# Changes to a minibinder against a TerB family protein

The target is a bacterial TerB family tellurite resistance protein.

Target sequence: MAIDRGSLENSGRMREDRFFLEQDRILVEKLRELRKVEETKQALSEVSGITNQAVLQKLIDLDIHAETVASLAVVPLVEIAWADGRIEDKERAAIMEASAQGGLAKGSPDSQILERWLSHRPGPELLEAWTHYVQGLCEMMGADEREALRRGLLDRARRVAEAAGGFLGLTSGISKSEQRVLDTLEKAFAG

Starting binder sequence: QAKERLKEILRRFAALYKKFKKKLKKSSSTKSKRLIKIIYNLKLTFFLVEFAIIIKAEKKAKQ

Predicted structure:
């Protein structure tokens, strides 16, 4: 800022410049947001392979980015881990170790995100995001591949849930979160 | 019982991940790699769900 003309002239010019700059800044911020949404949707499509625009838009609305979309794979795990309202340190440690064996490398962004979700219960919007994500993924598969996965994986998960609940605790041992996750997976496979 | 099921799940995780890495390395096309990743993510989801069910059930049994 050159104060070569004196403070009176600078004050008047700064008021006009400030008002004009404020209007320009608002417009630039709006344009930046629109470009960000399109860039995020394009990047999300490239990373995930999802081409369904409605699914991509739903994920964007839920603040899912290309860098974090793969983390949605653990959302059903997080839902079940919070089924009784809390997660103990031993449970969290066991879950983090299992996820590392599945490819969530210790220290990676995906691992850090999972640990955060296991430390602070996410809102219900996270399961909603996962539902749209899995729908988009299933649309990228052929019907035979989708059905084979449904039979081999979903039936096993239901058998594990039945055995884990035991005959005495079937209704009290199977949480609403477990039922919701399994029902969501079943619906996504259209099976 | 629960410990044996957790060991089986973890062994299946290790095998699944190794198969995924091999398939991804052998894949020559972007569409093929994308499908391989999609299938792995769905399988990973199911394994993690099974793991969590057993972990939470084991906690409940100790109460």
């Amino acid at each position: 800022m050159a104060i070569d003309r004196g403070s009176l002239e600078n004050s008047g010019r700064m008021r006009e410049d400030r008002f004009f700059l404020e209007q320009d800044r608002i417009l630039v911020e709006k344009l930046r947001e629109l470009r960000k949404v399109e860039e995020t949707k394009q990047a999300l499509s490239e990373v995930s392979g999802i081409t369904n625009q409605a699914v991509l838009q739903k994920l964007i609305d839920l603040d899912i980015h290309a860098e974090t979309v793969a983390s949605l794979a653990v959302v059903p795990l997080v839902e079940i881990a919070w089924a009784d309202g809390r997660i103990e340190d031993k449970e969290r440690a066991a879950i983090m170790e299992a996820s590392a064996q599945g490819g969530l490398a210790k220290g990676s962004p995906d691992s850090q995100i999972l640990e955060r979700w296991l430390s602070h219960r996410p809102g219900p919007e996270l399961l909603e995001a996962w539902t749209h994500y899995v729908q988009g993924l299933c649309e990228m598969m052929g019907a035979d591949e989708r059905e084979a996965l449904r039979r081999g994986l979903l039936d096993r998960a239901r058998r594990v849930a039945e055995a884990a609940g035991g005959f005495l605790g079937l209704t009290s041992g199977i949480s609403k979160s477990e039922q919701r996750v399994l029902d969501t997976l079943e619906k996504a496979f259209a099976g | 019982q629960a410990k044996e099921r957790l060991k089986e799940i973890l062994r299946r995780f290790a095998a699944l991940y190794k198969k995924f890495k091999k398939k991804l390395k052998k894949s020559s096309s972007t569409k093929s790699k994308r499908l391989i990743k999609i299938i792995y993510n769905l399988k990973l989801t199911f394994f993690l769900v099974e793991f969590a069910i057993i972990i939470k059930a084991e906690k409940k049994a100790k109460q």

All structures and binding effects here are computed predictions, and experiments might show something different.

## The middle of the binder's second helix

The first design combines L48I and A52L. In the starting binder, which serves as the current lead, L48 rests against target V74 and L77, and A52 against target I80. Given both changes, the binder is predicted to bind far worse, and neither is kept. The variant has no reliable bound arrangement. Altered branching at 48 or added bulk at 52 may spoil the fit, but the effects cannot be separated.

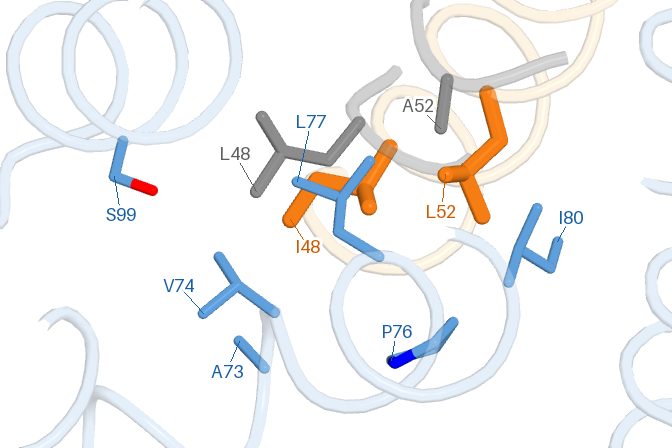
Binder changes L48I and A52L, with old side chains in gray, new ones in orange, and target residues including V74, L77 and I80 in blue. The close-ups each come from a single predicted structure, whose polar contacts are dashed; the discussion ignores those that don't recur across predictions.

F46M replaces a binder ring that lies among target L153, L154, L185 and F189. The variant's predicted affinity roughly matches that of the current lead, which stays in place. Methionine retains the contacts with L153 and L185, suggesting that a flexible hydrophobic chain covers enough of this patch to stand in for the ring.

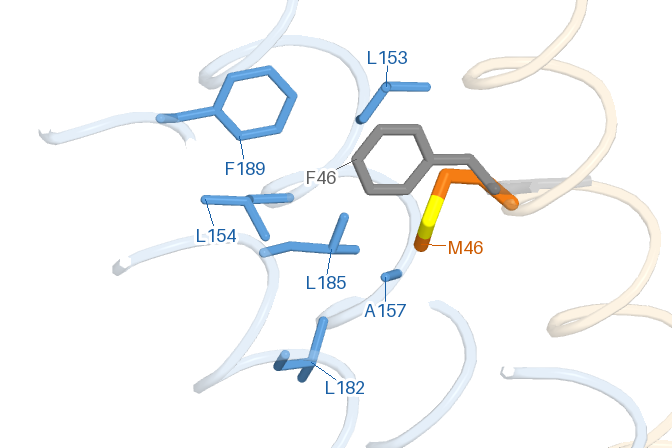
Binder change F46M beside target L153, L154, L185 and F189.

## Toward the ends of the second helix

K56H alters a binder lysine that forms salt bridges with target D84 and E91 and hydrogen bonds with the backbone of target A81 and R86. The prediction amounts to a setback, so lysine stays. No dependable bound structure emerges. Histidine is shorter and mostly uncharged, so it probably cannot reproduce lysine's pairing with the two acids.

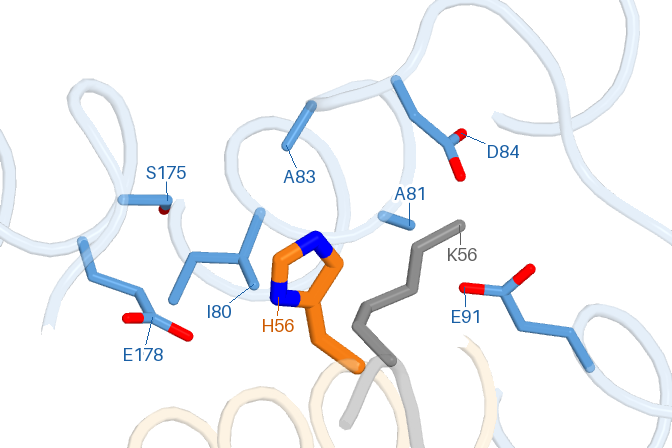
Binder change K56H near target A81, D84 and E91.

I38R puts arginine where the binder's isoleucine touches target L137 and M140. Compared with the current lead, this design ranks higher for predicted binding, and I38R is carried forward. The arginine lies against target Y133 and L137 and hydrogen bonds to the backbone of target S48 and Y133, while binder L35 picks up M140. The likely advantage is that its long stem preserves packing while its tip adds polar anchoring.

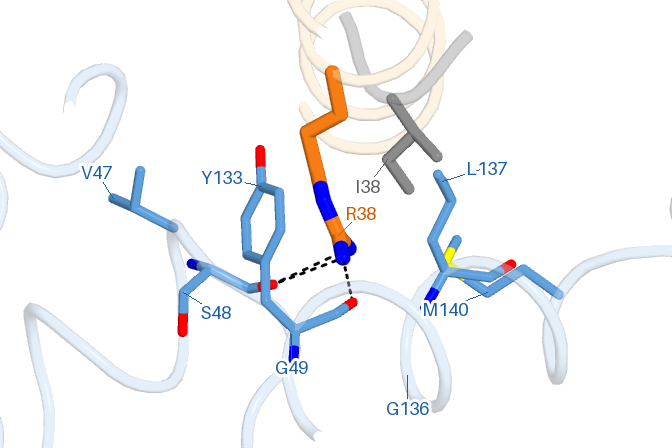
Binder change I38R among target S48, Y133, L137 and M140.

K56Y returns to the binder lysine that bridges target D84 and E91. With tyrosine there, the binder is expected to bind far worse, and the change is dropped. Its placement on the target is uncertain. As with histidine, the missing positive charge is a plausible cause, and the larger ring may also be harder to accommodate.

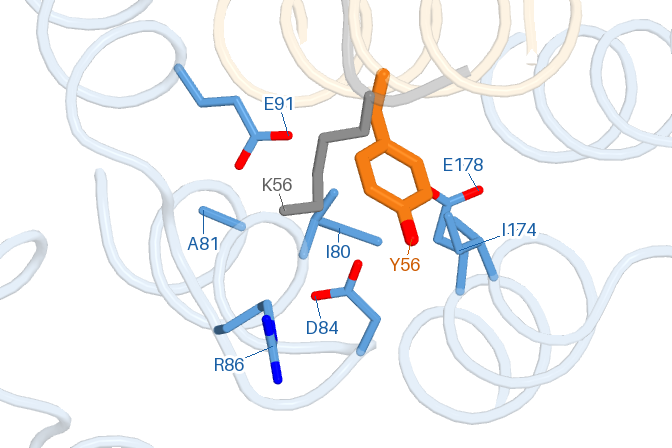
Binder change K56Y, laid onto the earlier design's pose, with target A81, D84, R86 and E91.

## The nonpolar face and its flanks

L48M and F51W are tried together. In the current lead, L48 contacts target L77, A98 and S99, and F51 covers target A94 and A98. Modelled affinity falls sharply relative to that lead, and the pair is discarded. Methionine no longer touches A98, and tryptophan no longer touches A94. The longer chain and wider ring may sit poorly against these small helical residues, though neither change is tested alone.

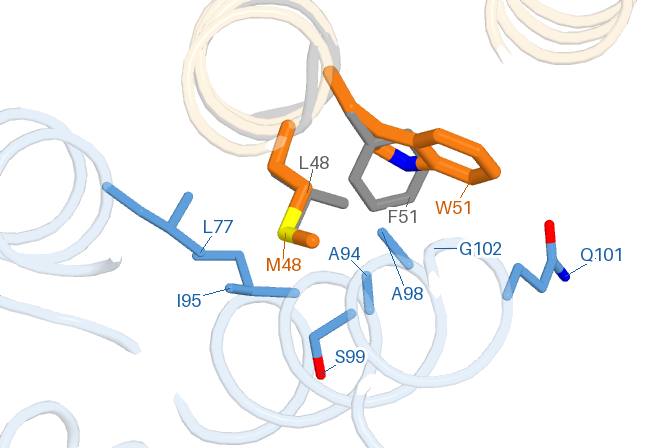
Binder changes L48M and F51W against target L77, A94, A98 and S99.

V49Y exchanges a binder valine nestled against target P76, L77 and I80. The computed result is a large setback, and valine is retained. There is no trustworthy complex to inspect, but a bulky ring with a hydroxyl group probably fits badly in a nonpolar site occupied by so compact a residue.

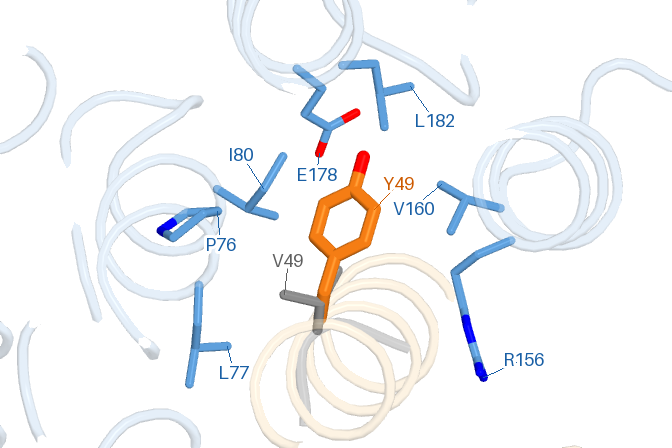
Binder change V49Y beside target P76, L77 and I80.

The next design pairs V49L, at that same site, with L35F, where the binder's leucine touches target M140. Set against the current lead, it ranks lower for predicted binding and is not adopted. Binder F35 only grazes target E145, while L49 keeps target P76 and I80 but trades L77 for L182. Either shift could be responsible, although a preference for a small residue at 49 would also fit the tyrosine result.

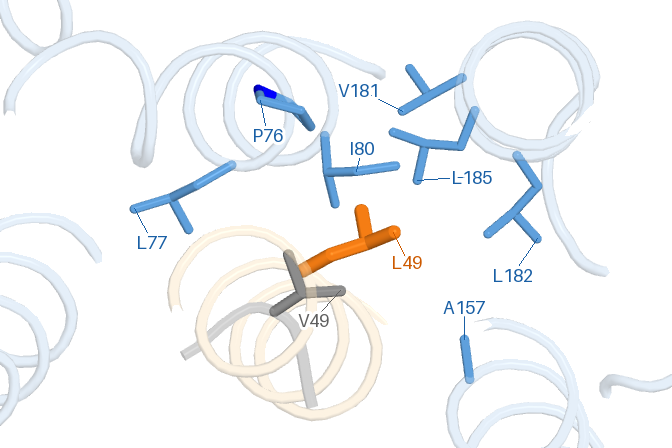
Binder change V49L with target P76, L77, I80 and L182.

## Polar contacts and nearby packing

L10M, on the binder's first helix, is combined with K56H. L10 only brushes target Q101, whereas K56 holds its salt bridges to target D84 and E91. A binder given this pair is predicted to bind worse, so the current lead stands. Methionine packs against Q101, and histidine hydrogen bonds to target E91, E178 and the backbone of I80 and A81. These bonds apparently do not make up for the lost salt bridges, in line with the other replacements of K56.

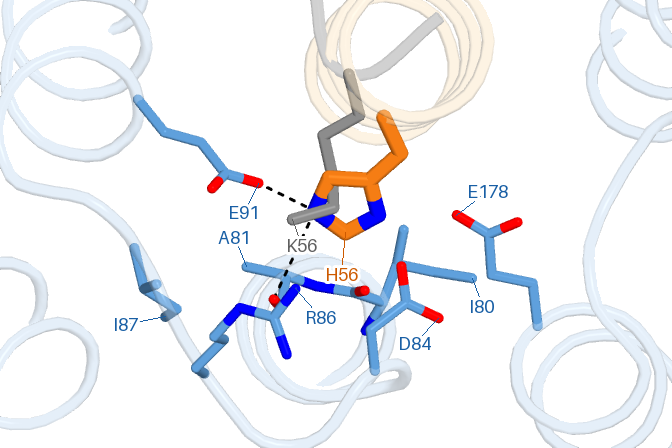
Binder change K56H amid target I80, A81, D84, E91 and E178.

R38F substitutes the binder arginine that bonds to the backbone of target S48 and Y133 and leans on Y133 and L137. Predicted affinity drops far below that of the current lead, and arginine stays. Phenylalanine still touches Y133 and L137 but cannot make the hydrogen bonds, and binder L35 loses target M140. Since isoleucine also ranks below arginine, hydrophobic contact alone appears to satisfy this site less well.

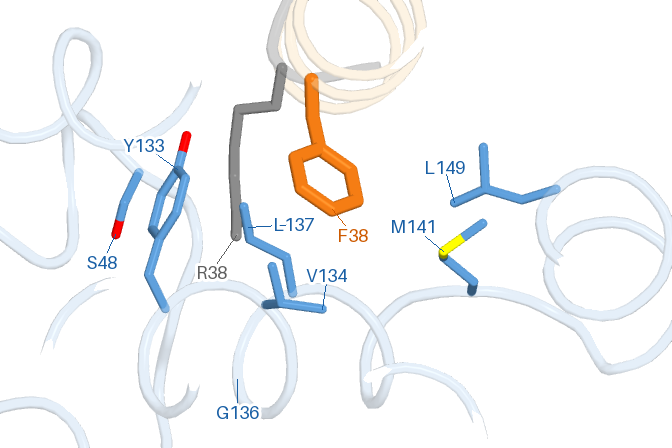
Binder change R38F near target S48, Y133 and L137.

A52I enlarges a binder alanine that now touches target I95. In the prediction this is a neutral change, and it is not carried forward. Isoleucine keeps I95 and adds target E91, but the salt bridge between binder E50 and target R156 disappears as other contacts shift. The position seems to have room for a larger residue, with gains and losses perhaps cancelling.

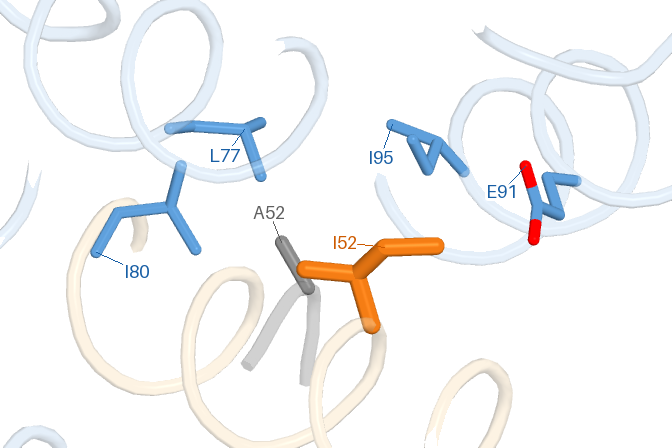
Binder change A52I beside target E91 and I95.

## The periphery and the surface around target R156

F13Q and K59I alter both binder helices. F13 rests on target G102, and K59 forms a salt bridge with target E88. Judged against the current lead, the design ranks higher for predicted binding, and both changes are carried forward. Glutamine makes little contact with G102, while isoleucine lies against target K90 and E91, and binder Q63 gains a hydrogen bond to E88. Packing against the carbon stems of charged residues may help, but the gain cannot be assigned to either change alone.

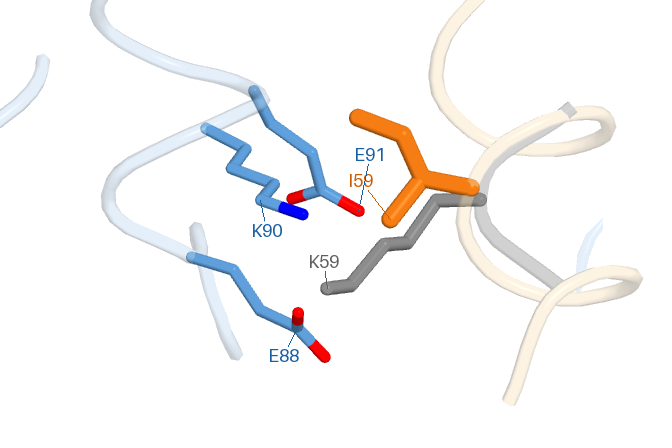
Binder change K59I with target E88, K90 and E91.

F46G comes together with I54K. Binder F46 contacts target P76, L153 and L154, and I54 contacts target V160. With these changes the binder is expected to bind worse, and both are set aside. Lysine still reaches V160, but glycine only skims target G152, L153 and R156. Lost hydrophobic packing and glycine's tendency to loosen helices are plausible causes, though the new charge at 54 may contribute.

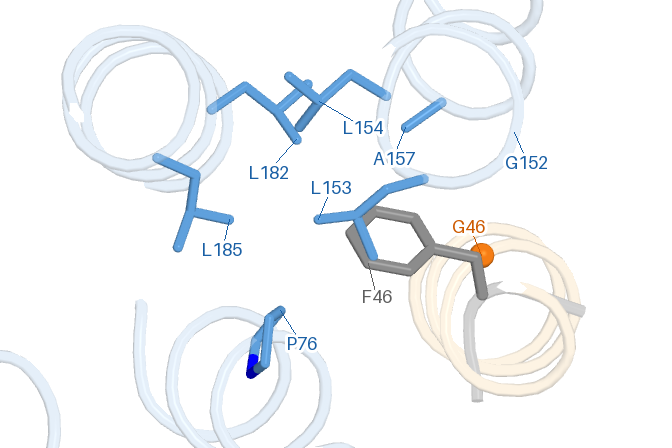
Binder change F46G facing target P76, L153 and L154.

F47I changes a binder residue that has no consistent contact with the target. Computed affinity is about level with the current lead, which is retained. Isoleucine makes no lasting contact either, which probably explains the lack of effect.

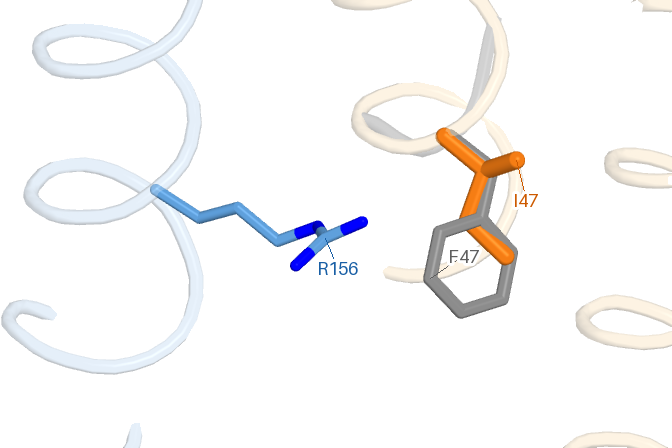
Binder change F47I with target R156.

I53L is paired with K60R. Binder I53 touches target V160, A161 and E178, while K60 lies against target T171 and I174, close to the like-charged R86. Beside the current lead, the design ranks about equally for predicted binding, and neither change is kept. Leucine exchanges A161 for target I80. Arginine forms salt bridges with target D84 and E178 and bonds to the backbone of target G173. The contacts do not explain why these added polar bonds bring no net gain.

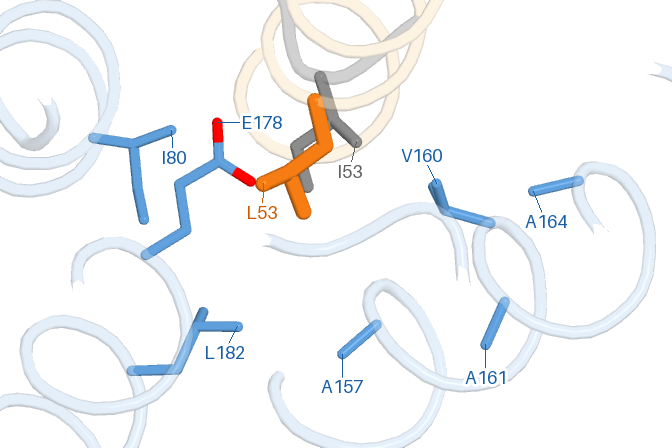
Binder change I53L among target I80, V160, A161 and E178.

## The whole interface

The best design overall carries F13Q, I38R and K59I. It is predicted to bind far better than the starting binder, and its interface is modelled with confidence.

Final binder sequence: QAKERLKEILRRQAALYKKFKKKLKKSSSTKSKRLIKRIYNLKLTFFLVEFAIIIKAEIKAKQ

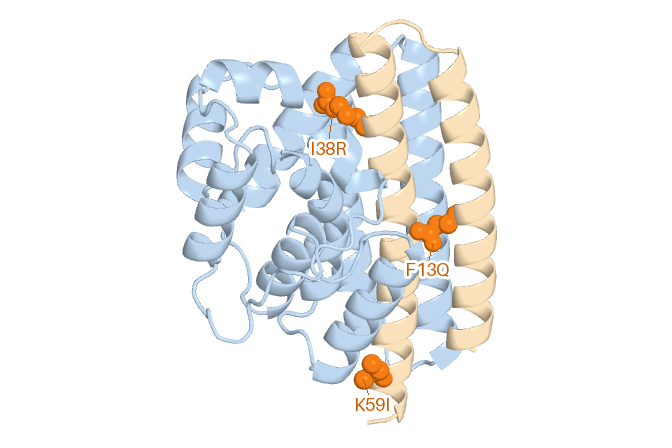
The final complex, with the target in pale blue, the binder in pale orange, and the side chains changed by F13Q, I38R and K59I as orange spheres.

The predictions favor a binder whose second helix presents a closely fitted hydrophobic middle between two positively charged anchors. Arginine at binder position 38 reaches the backbone of target S48 and Y133, and lysine at 56 pairs with target D84 and E91. Between them, the favored binder residues are phenylalanine or methionine at 46, leucine at 48, compact valine at 49 and phenylalanine at 51. At the periphery, glutamine at 13 and isoleucine at 59 are favored as a pair. Isoleucine is tolerated at 47 or 52, as is I53L with K60R, without predicted benefit.

The predictions argue against histidine or tyrosine at binder position 56, a purely hydrophobic residue at 38, and tyrosine at 49. Removing the side chain at 46, reshaping 48, placing leucine at 49 and enlarging 51 also look unfavorable, although that evidence comes only from paired changes.